Scientist: A tryptophan near the target's C-terminus stands out, with several nanobody side chains gathered around it. The target is an XRE family DNA-binding transcriptional regulator from Thermosporothrix, or possibly one domain of it.

The target sequence is: MTSFREHPVYNRIEAVRKEKGISREELAQALDLRYSELGFIETQKVTPGLALALRISAYLGVPVESLFSLTPYQSEWLV

The starting nanobody is: QVQLVESGGGSVQAGGSLRLSCAASGYTLSSLDLGWFRQAPGKEREGVAALFTYDGTAYYADSVKGRFTVSLDNAKNTVYLQMNSLKPEDTALYYCAAGERVSPGNRGLGGPKYWGQGTQVTVSA

Here is the predicted structure of the unmutated complex.
Amino acid sequence: MTSFREHPVYNRIEAVRKEKGISREELAQALDLRYSELGFIETQKVTPGLALALRISAYLGVPVESLFSLTPYQSEWLV
Amino acid sequence: QVQLVESGGGSVQAGGSLRLSCAASGYTLSSLDLGWFRQAPGKEREGVAALFTYDGTAYYADSVKGRFTVSLDNAKNTVYLQMNSLKPEDTALYYCAAGERVSPGNRGLGGPKYWGQGTQVTVSA
């Protein structure tokens, strides 16, 4: 027994910010992140810490549990 | 404002084929996520096919896989639904839809935002 697989954390940050007309550049700047750092979060290459996740939620004006999930999100196009 | 107009609907016998078209004005379809929905009488509207234009990935409902193909003609700014081997169960009002394009990490999560008026497809036994 040599390693643990971290459970993936799914997010819908890109979908929500685009619905609200917020660019990645705008959101990154508001979070004091580089454009590429937010890009890694949005593409799920990096999981944000709790404090950053709450700041994303606050800026976008939505509950944090609506942005992050331990299970995959259902597609809006095949429901 | 995006305006979507479907065409190509009609009546066909089971086993036949139809090609639906959806032309857009006011916006370039290759910059949007695209899809086809349908609604039969007395049923909820359901997704049939989606084309996520960031990387060109297409998704299909299980009930139409292998029979329907979605495609985009950039030059004509038109998305198509090729429907083969049609069944009576495919009878419905078919809608074209478009929404904000999202990258693969959020594929399918942007959701439809703009809708056409629909084109009727009727498949007789």

Colleague: That residue is the target's Trp77, numbering sequentially along each chain, with no antibody scheme. The structures and binding effects here are all model predictions, so experiments might show something different.

Scientist: The binder's Phe52, in CDR2, rests against that tryptophan. Does F52L do anything to binding at all?

Colleague: Yes, it is predicted to weaken it greatly, and no reliable pose emerges. Leucine probably cannot replace the broad aromatic surface that phenylalanine offers the indole ring.

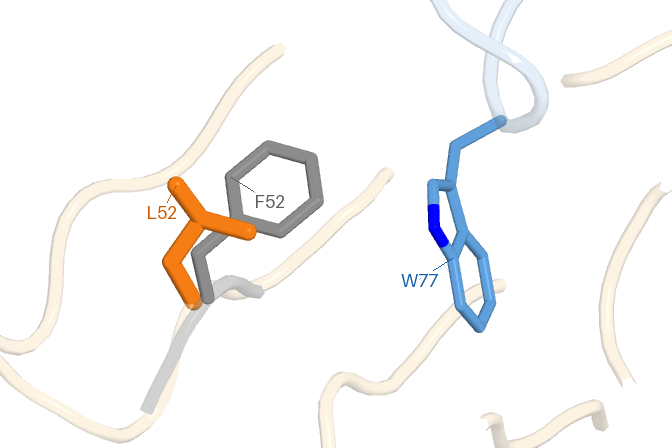
F52L laid onto the earlier pose, with the old side chain gray, the new one orange and target Trp77 blue. These views use one predicted model apiece and draw its polar contacts as dashes; a bond that most other predictions lack is treated as absent in the text.

Scientist: Ser103 in CDR3 hydrogen-bonds to target Glu14 through both backbone and side chain. What's the effect of S103R?

Colleague: Negative, and strongly so in the prediction. The binder has no dependable placement. Arginine could pair with glutamate in principle, but the small hydroxyl's close hydrogen bond seems to matter more.

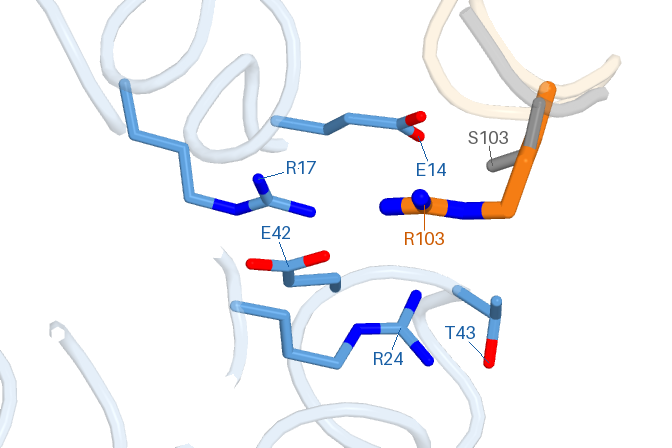
S103R laid onto the earlier pose, with target Glu14, Arg17, Arg24, Glu42 and Thr43.

Scientist: Asp33 in CDR1 also lies against target Trp77. Can you tell me whether D33I damages the interface?

Colleague: Yes, predicted binding suffers badly, and the pose is uncertain. A hydrophobic residue looks reasonable beside tryptophan, but isoleucine may have the wrong shape or lack a polarity this position needs.

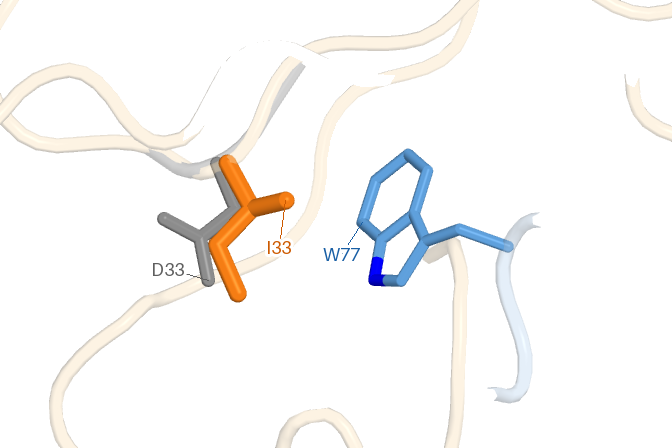
D33I laid onto the earlier pose, beside target Trp77.

Scientist: Leu109 in CDR3 contacts the target's Arg12 and Tyr73. Is L109K a gain or a loss?

Colleague: Seemingly a large loss, with no convincing complex predicted. Lysine would bring a positive charge near that arginine while giving up leucine's compact nonpolar surface, which may explain it.

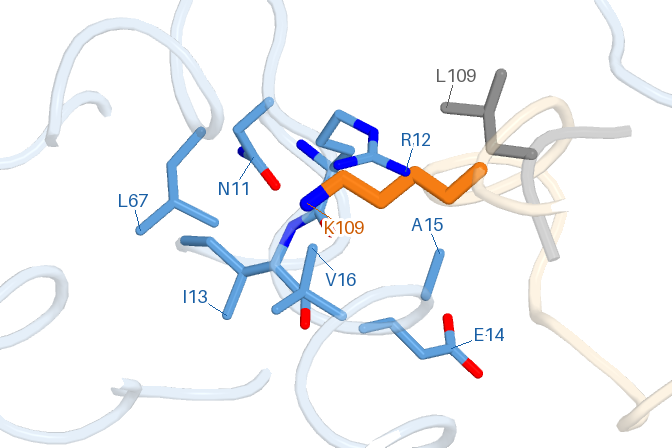
L109K laid onto the earlier pose, with target Asn11 through Val16 and Leu67.

Scientist: Back at the binder's Asp33, against target Trp77, does D33Y reduce affinity?

Colleague: Yes, predicted affinity falls sharply, so the starting nanobody remains the best design so far. There is no trustworthy pose to inspect, but an aromatic ring appears no better a substitute than isoleucine.

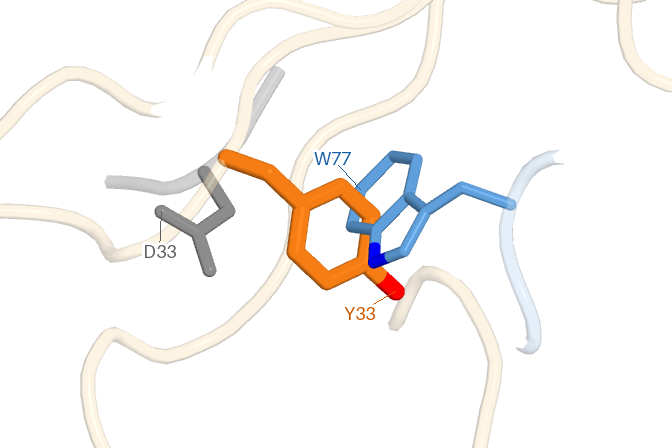
D33Y laid onto the earlier pose, beside target Trp77.

Scientist: Gly110 in CDR3 only grazes target Ala15. Does G110L do anything to binding?

Colleague: Yes, it is predicted to strengthen it. Leucine lies against the target's Ala15, Lys18 and Glu19, and its backbone hydrogen-bonds to Trp77. The binder's Val102 loses contact with target Ala15, and its Pro112 with target Glu76. Leucine probably fills vacant space along the helix, where even charged residues offer nonpolar stems. G110L is carried forward in the best design so far.

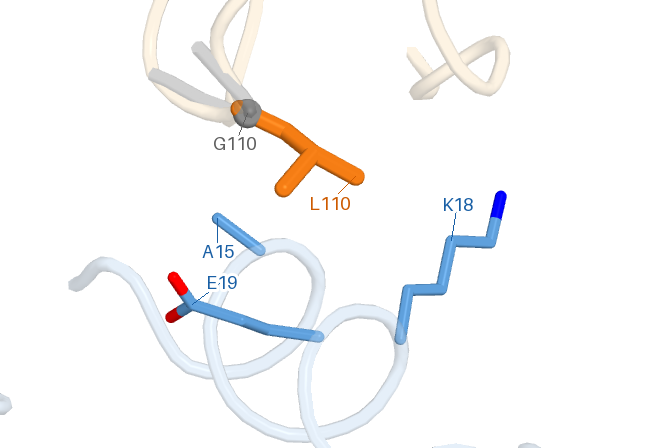
G110L with target Ala15, Lys18 and Glu19.

Scientist: Arg101 in CDR3 makes a backbone hydrogen bond to target Lys18. What's the effect of R101N?

Colleague: Strongly negative, by prediction, and the binding mode is unresolved. The contacts don't explain this, since asparagine could make the same backbone bond.

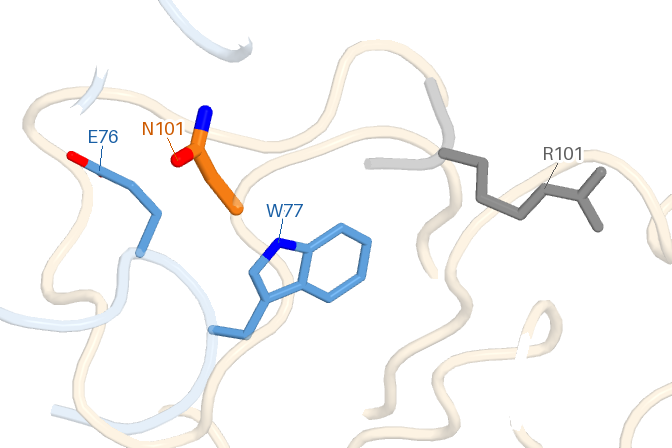
R101N laid onto the earlier pose, with target Glu76 and Trp77.

Scientist: Asn106 in CDR3 hydrogen-bonds to the target backbone at Asn11, Glu14 and Ala15, and touches Arg12 and Glu14. Does N106M damage the interface?

Colleague: Yes, binding is expected to suffer greatly, and the model cannot place the binder reliably. Methionine lacks the amide that donates and accepts hydrogen bonds, so it probably leaves that backbone without a partner.

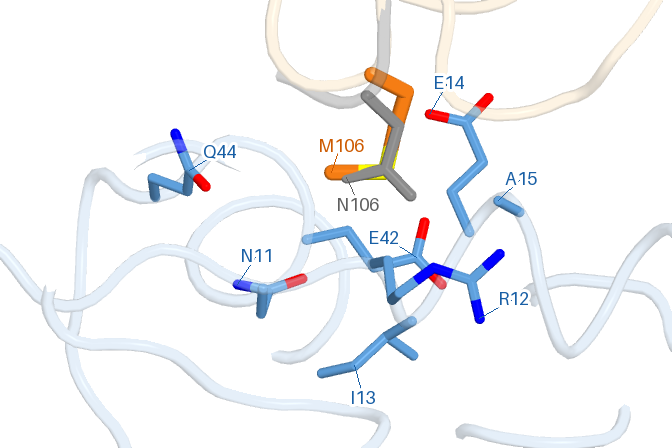
N106M with target Asn11 through Ala15, Glu42 and Gln44.

Scientist: Is D33H, replacing the binder's aspartate beside target Trp77, a gain or a loss in your view?

Colleague: A heavy predicted loss, again without a credible pose. Branched, aromatic and now polar ring replacements all fare poorly, suggesting that aspartate's small size, its charge or both matter.

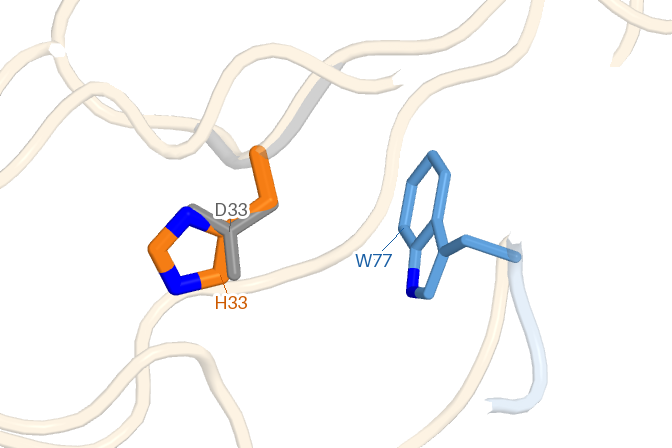
D33H laid onto the earlier pose, beside target Trp77.

Scientist: Gly99 in CDR3 just brushes target Trp77. Does G99D reduce affinity?

Colleague: Yes, computed affinity drops steeply, and the complex is poorly defined. There may be no room for a side chain here, especially a charged one that is costly to bury.

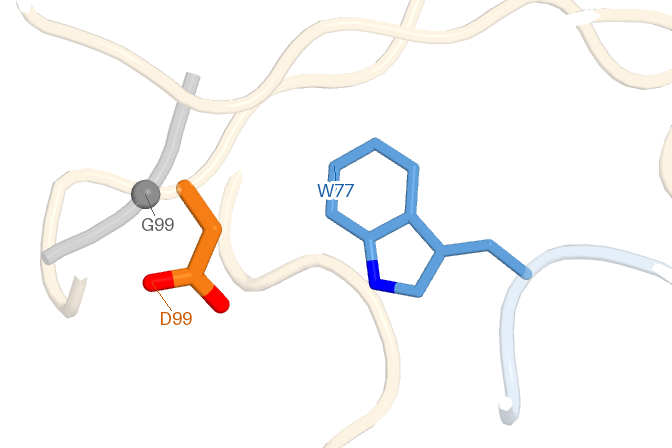
G99D beside target Trp77.

Scientist: The binder's Leu110 now covers target Ala15, Lys18 and Glu19, with a backbone bond to Trp77. Does L110Y change binding at all?

Colleague: Yes, it weakens predicted binding greatly. Tyrosine keeps those contacts except Lys18, and the binder's Asn106 loses its bond to target Asn11. The larger ring may sit awkwardly on the helix and shift the loop.

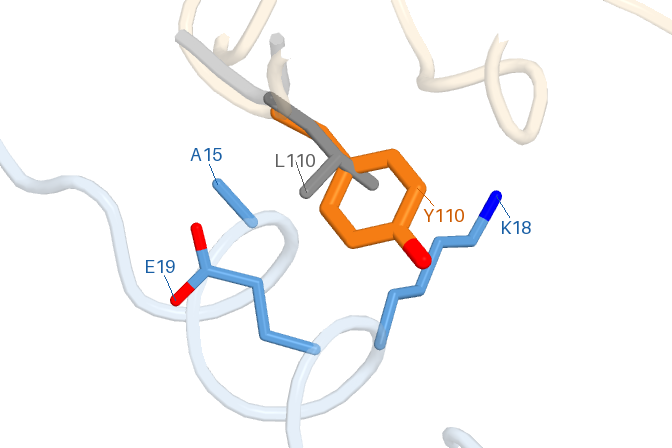
L110Y with target Ala15, Lys18 and Glu19.

Scientist: And the effect of F52W, where the binder's phenylalanine meets target Trp77?

Colleague: Negative, according to the model. The new tryptophan still touches Trp77, but the binder's Ala50 no longer does. Taken with the leucine mutant, this suggests the position suits an aromatic ring of phenylalanine's size.

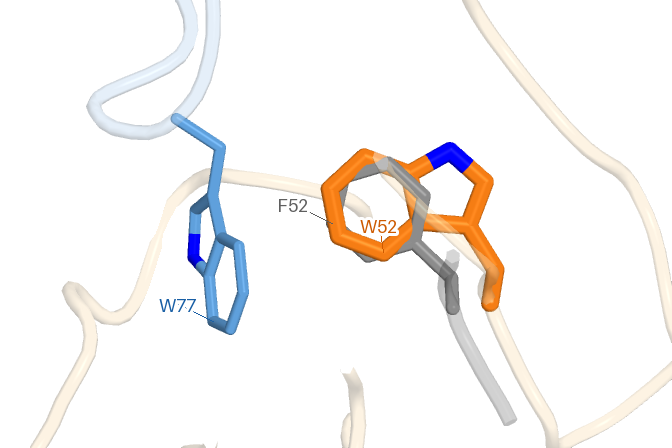
F52W beside target Trp77.

Scientist: N106Y replaces the binder's asparagine that bonds to the backbone of target Asn11, Glu14 and Ala15. Does it damage the interface?

Colleague: Yes, modelled binding suffers severely, with no settled pose. Tyrosine can hydrogen-bond, but its hydroxyl sits at the end of a bulky ring. Like methionine, it probably cannot reproduce the short amide's geometry.

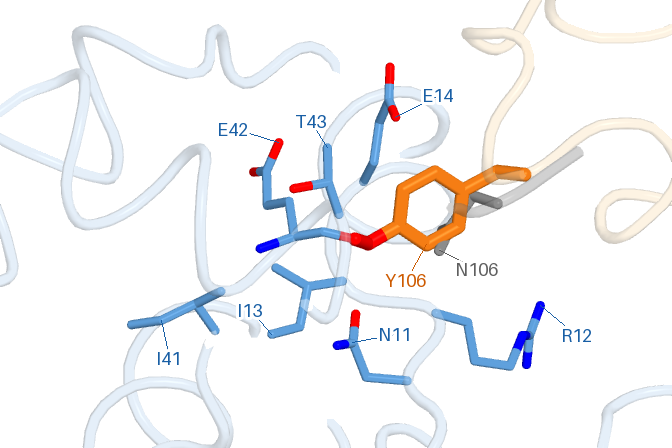
N106Y with target Asn11 through Glu14 and Ile41 through Thr43.

Scientist: Val102 in CDR3 now leans on target Glu14. Is the V102G mutant a gain or a loss?

Colleague: Seemingly a loss, in the prediction. Glycine hardly reaches Glu14. The binder's Asn106 loses its bonds to the backbone of target Asn11 and Glu14 and its contact with Arg12, while gaining a bond to the Glu42 backbone. The binder's Pro112 regains target Glu76. Valine may therefore help hold CDR3 in position, and it stays.

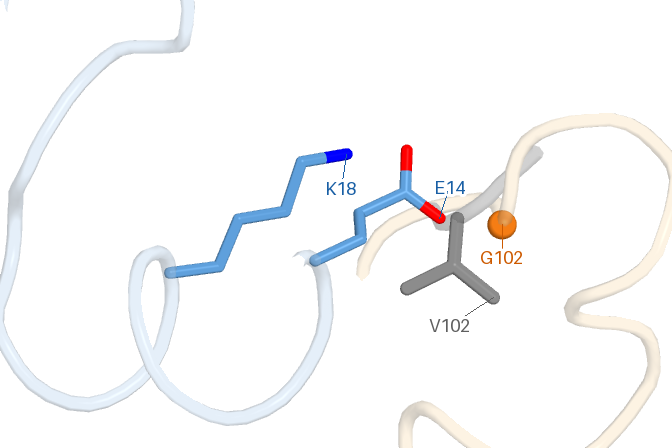
V102G with target Glu14 and Lys18.

Scientist: Gly105 in CDR3 makes a backbone hydrogen bond to target Gln44. Does G105A reduce affinity?

Colleague: No, it raises predicted affinity. Alanine nestles against target Thr43 and Gln44, although the hydrogen bond is no longer seen. The methyl group probably fills a small gap and may stiffen the loop. This mutation joins G110L in the best design so far.

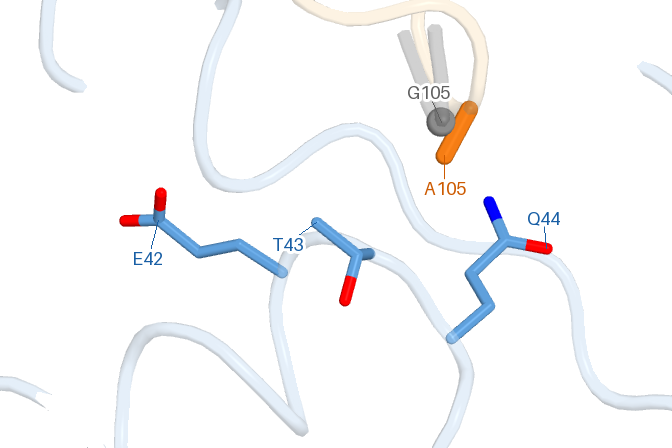
G105A with target Glu42, Thr43 and Gln44.

Scientist: Pro112 in CDR3 sits against target Trp77. Does P112F do anything to binding?

Colleague: Yes, it is predicted to weaken it greatly, leaving the binder's placement in doubt. Proline likely supplies both a compact surface and a backbone constraint, whereas phenylalanine could crowd the tryptophan.

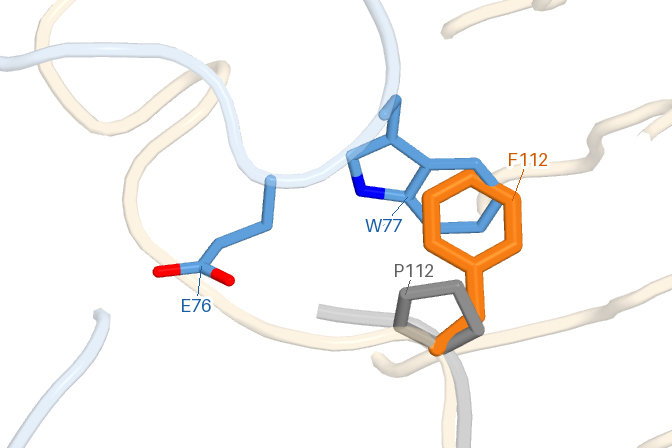
P112F laid onto the earlier pose, with target Glu76 and Trp77.

Scientist: What's the effect of L110N, where the binder's leucine spans target Ala15, Lys18 and Glu19?

Colleague: Negative, by a wide predicted margin. Asparagine still touches Ala15 and Glu19, keeps the backbone bond to target Trp77 and adds a bond to the Ala15 backbone. The binder's Asn106 also gains contact with Ala15. But Lys18 is lost, as with tyrosine, so leucine's nonpolar fit across the helix seems worth more than an extra hydrogen bond.

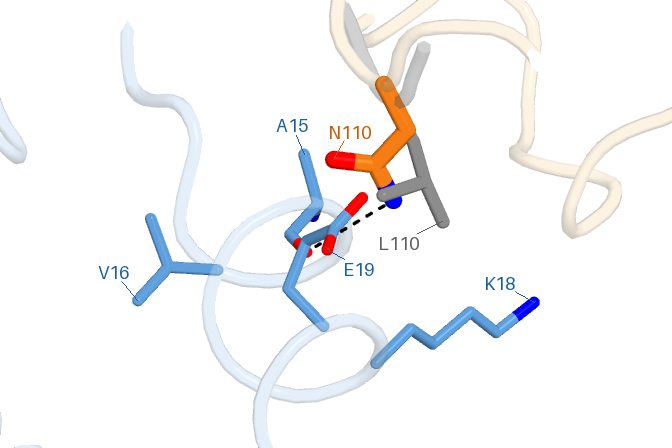
L110N with target Ala15, Val16, Lys18 and Glu19.

Scientist: Which design comes out best overall?

Colleague: The G105A/G110L mutant, which is predicted to bind far better than the starting nanobody and has a confidently modelled interface.

Its sequence is: QVQLVESGGGSVQAGGSLRLSCAASGYTLSSLDLGWFRQAPGKEREGVAALFTYDGTAYYADSVKGRFTVSLDNAKNTVYLQMNSLKPEDTALYYCAAGERVSPANRGLLGPKYWGQGTQVTVSA

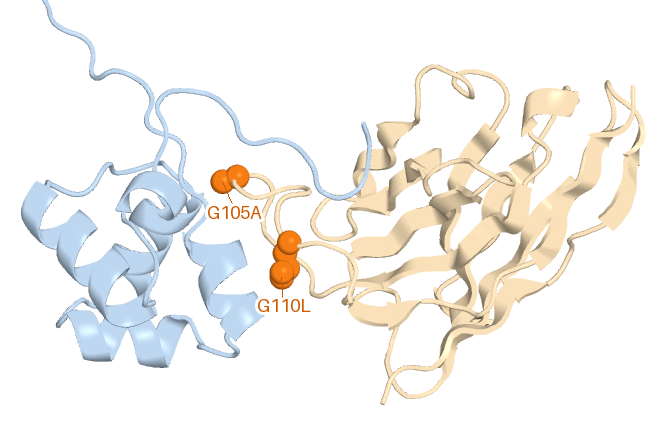
The whole final complex, with the target pale blue, the binder pale orange and the G105A/G110L side chains as orange spheres.

Scientist: So what does this target want from a binder?

Colleague: The predictions favor a snug pocket for target Trp77, lined by the binder's Asp33, Phe37, Ala50, Phe52 and Pro112, with its Tyr59 against target Leu78. That means keeping a small acidic residue at 33, a phenyl ring at 52, glycine at 99 and proline at 112. The roles of binder positions 37, 50 and 59 rest on modelled contacts alone.

Along CDR3, they favor short polar side chains where hydrogen bonds are precise: Ser103 for target Glu14, and Asn106 for the backbone of target Asn11 and Ala15. Nonpolar side chains suit the surfaces around them, with Val102 on target Glu14, Ala105 on target Thr43 and Gln44, Leu109 on target Arg12 and Tyr73, and Leu110 across target Ala15, Lys18 and Glu19. The binder's Arg101 is also worth keeping, though the reason is unclear.

They disfavor extra bulk around the tryptophan, long replacements for the short hydrogen-bonding residues, and polar or charged replacements for the two leucines. Both predicted gains come from giving a CDR3 glycine a nonpolar side chain sized to the target surface beside it.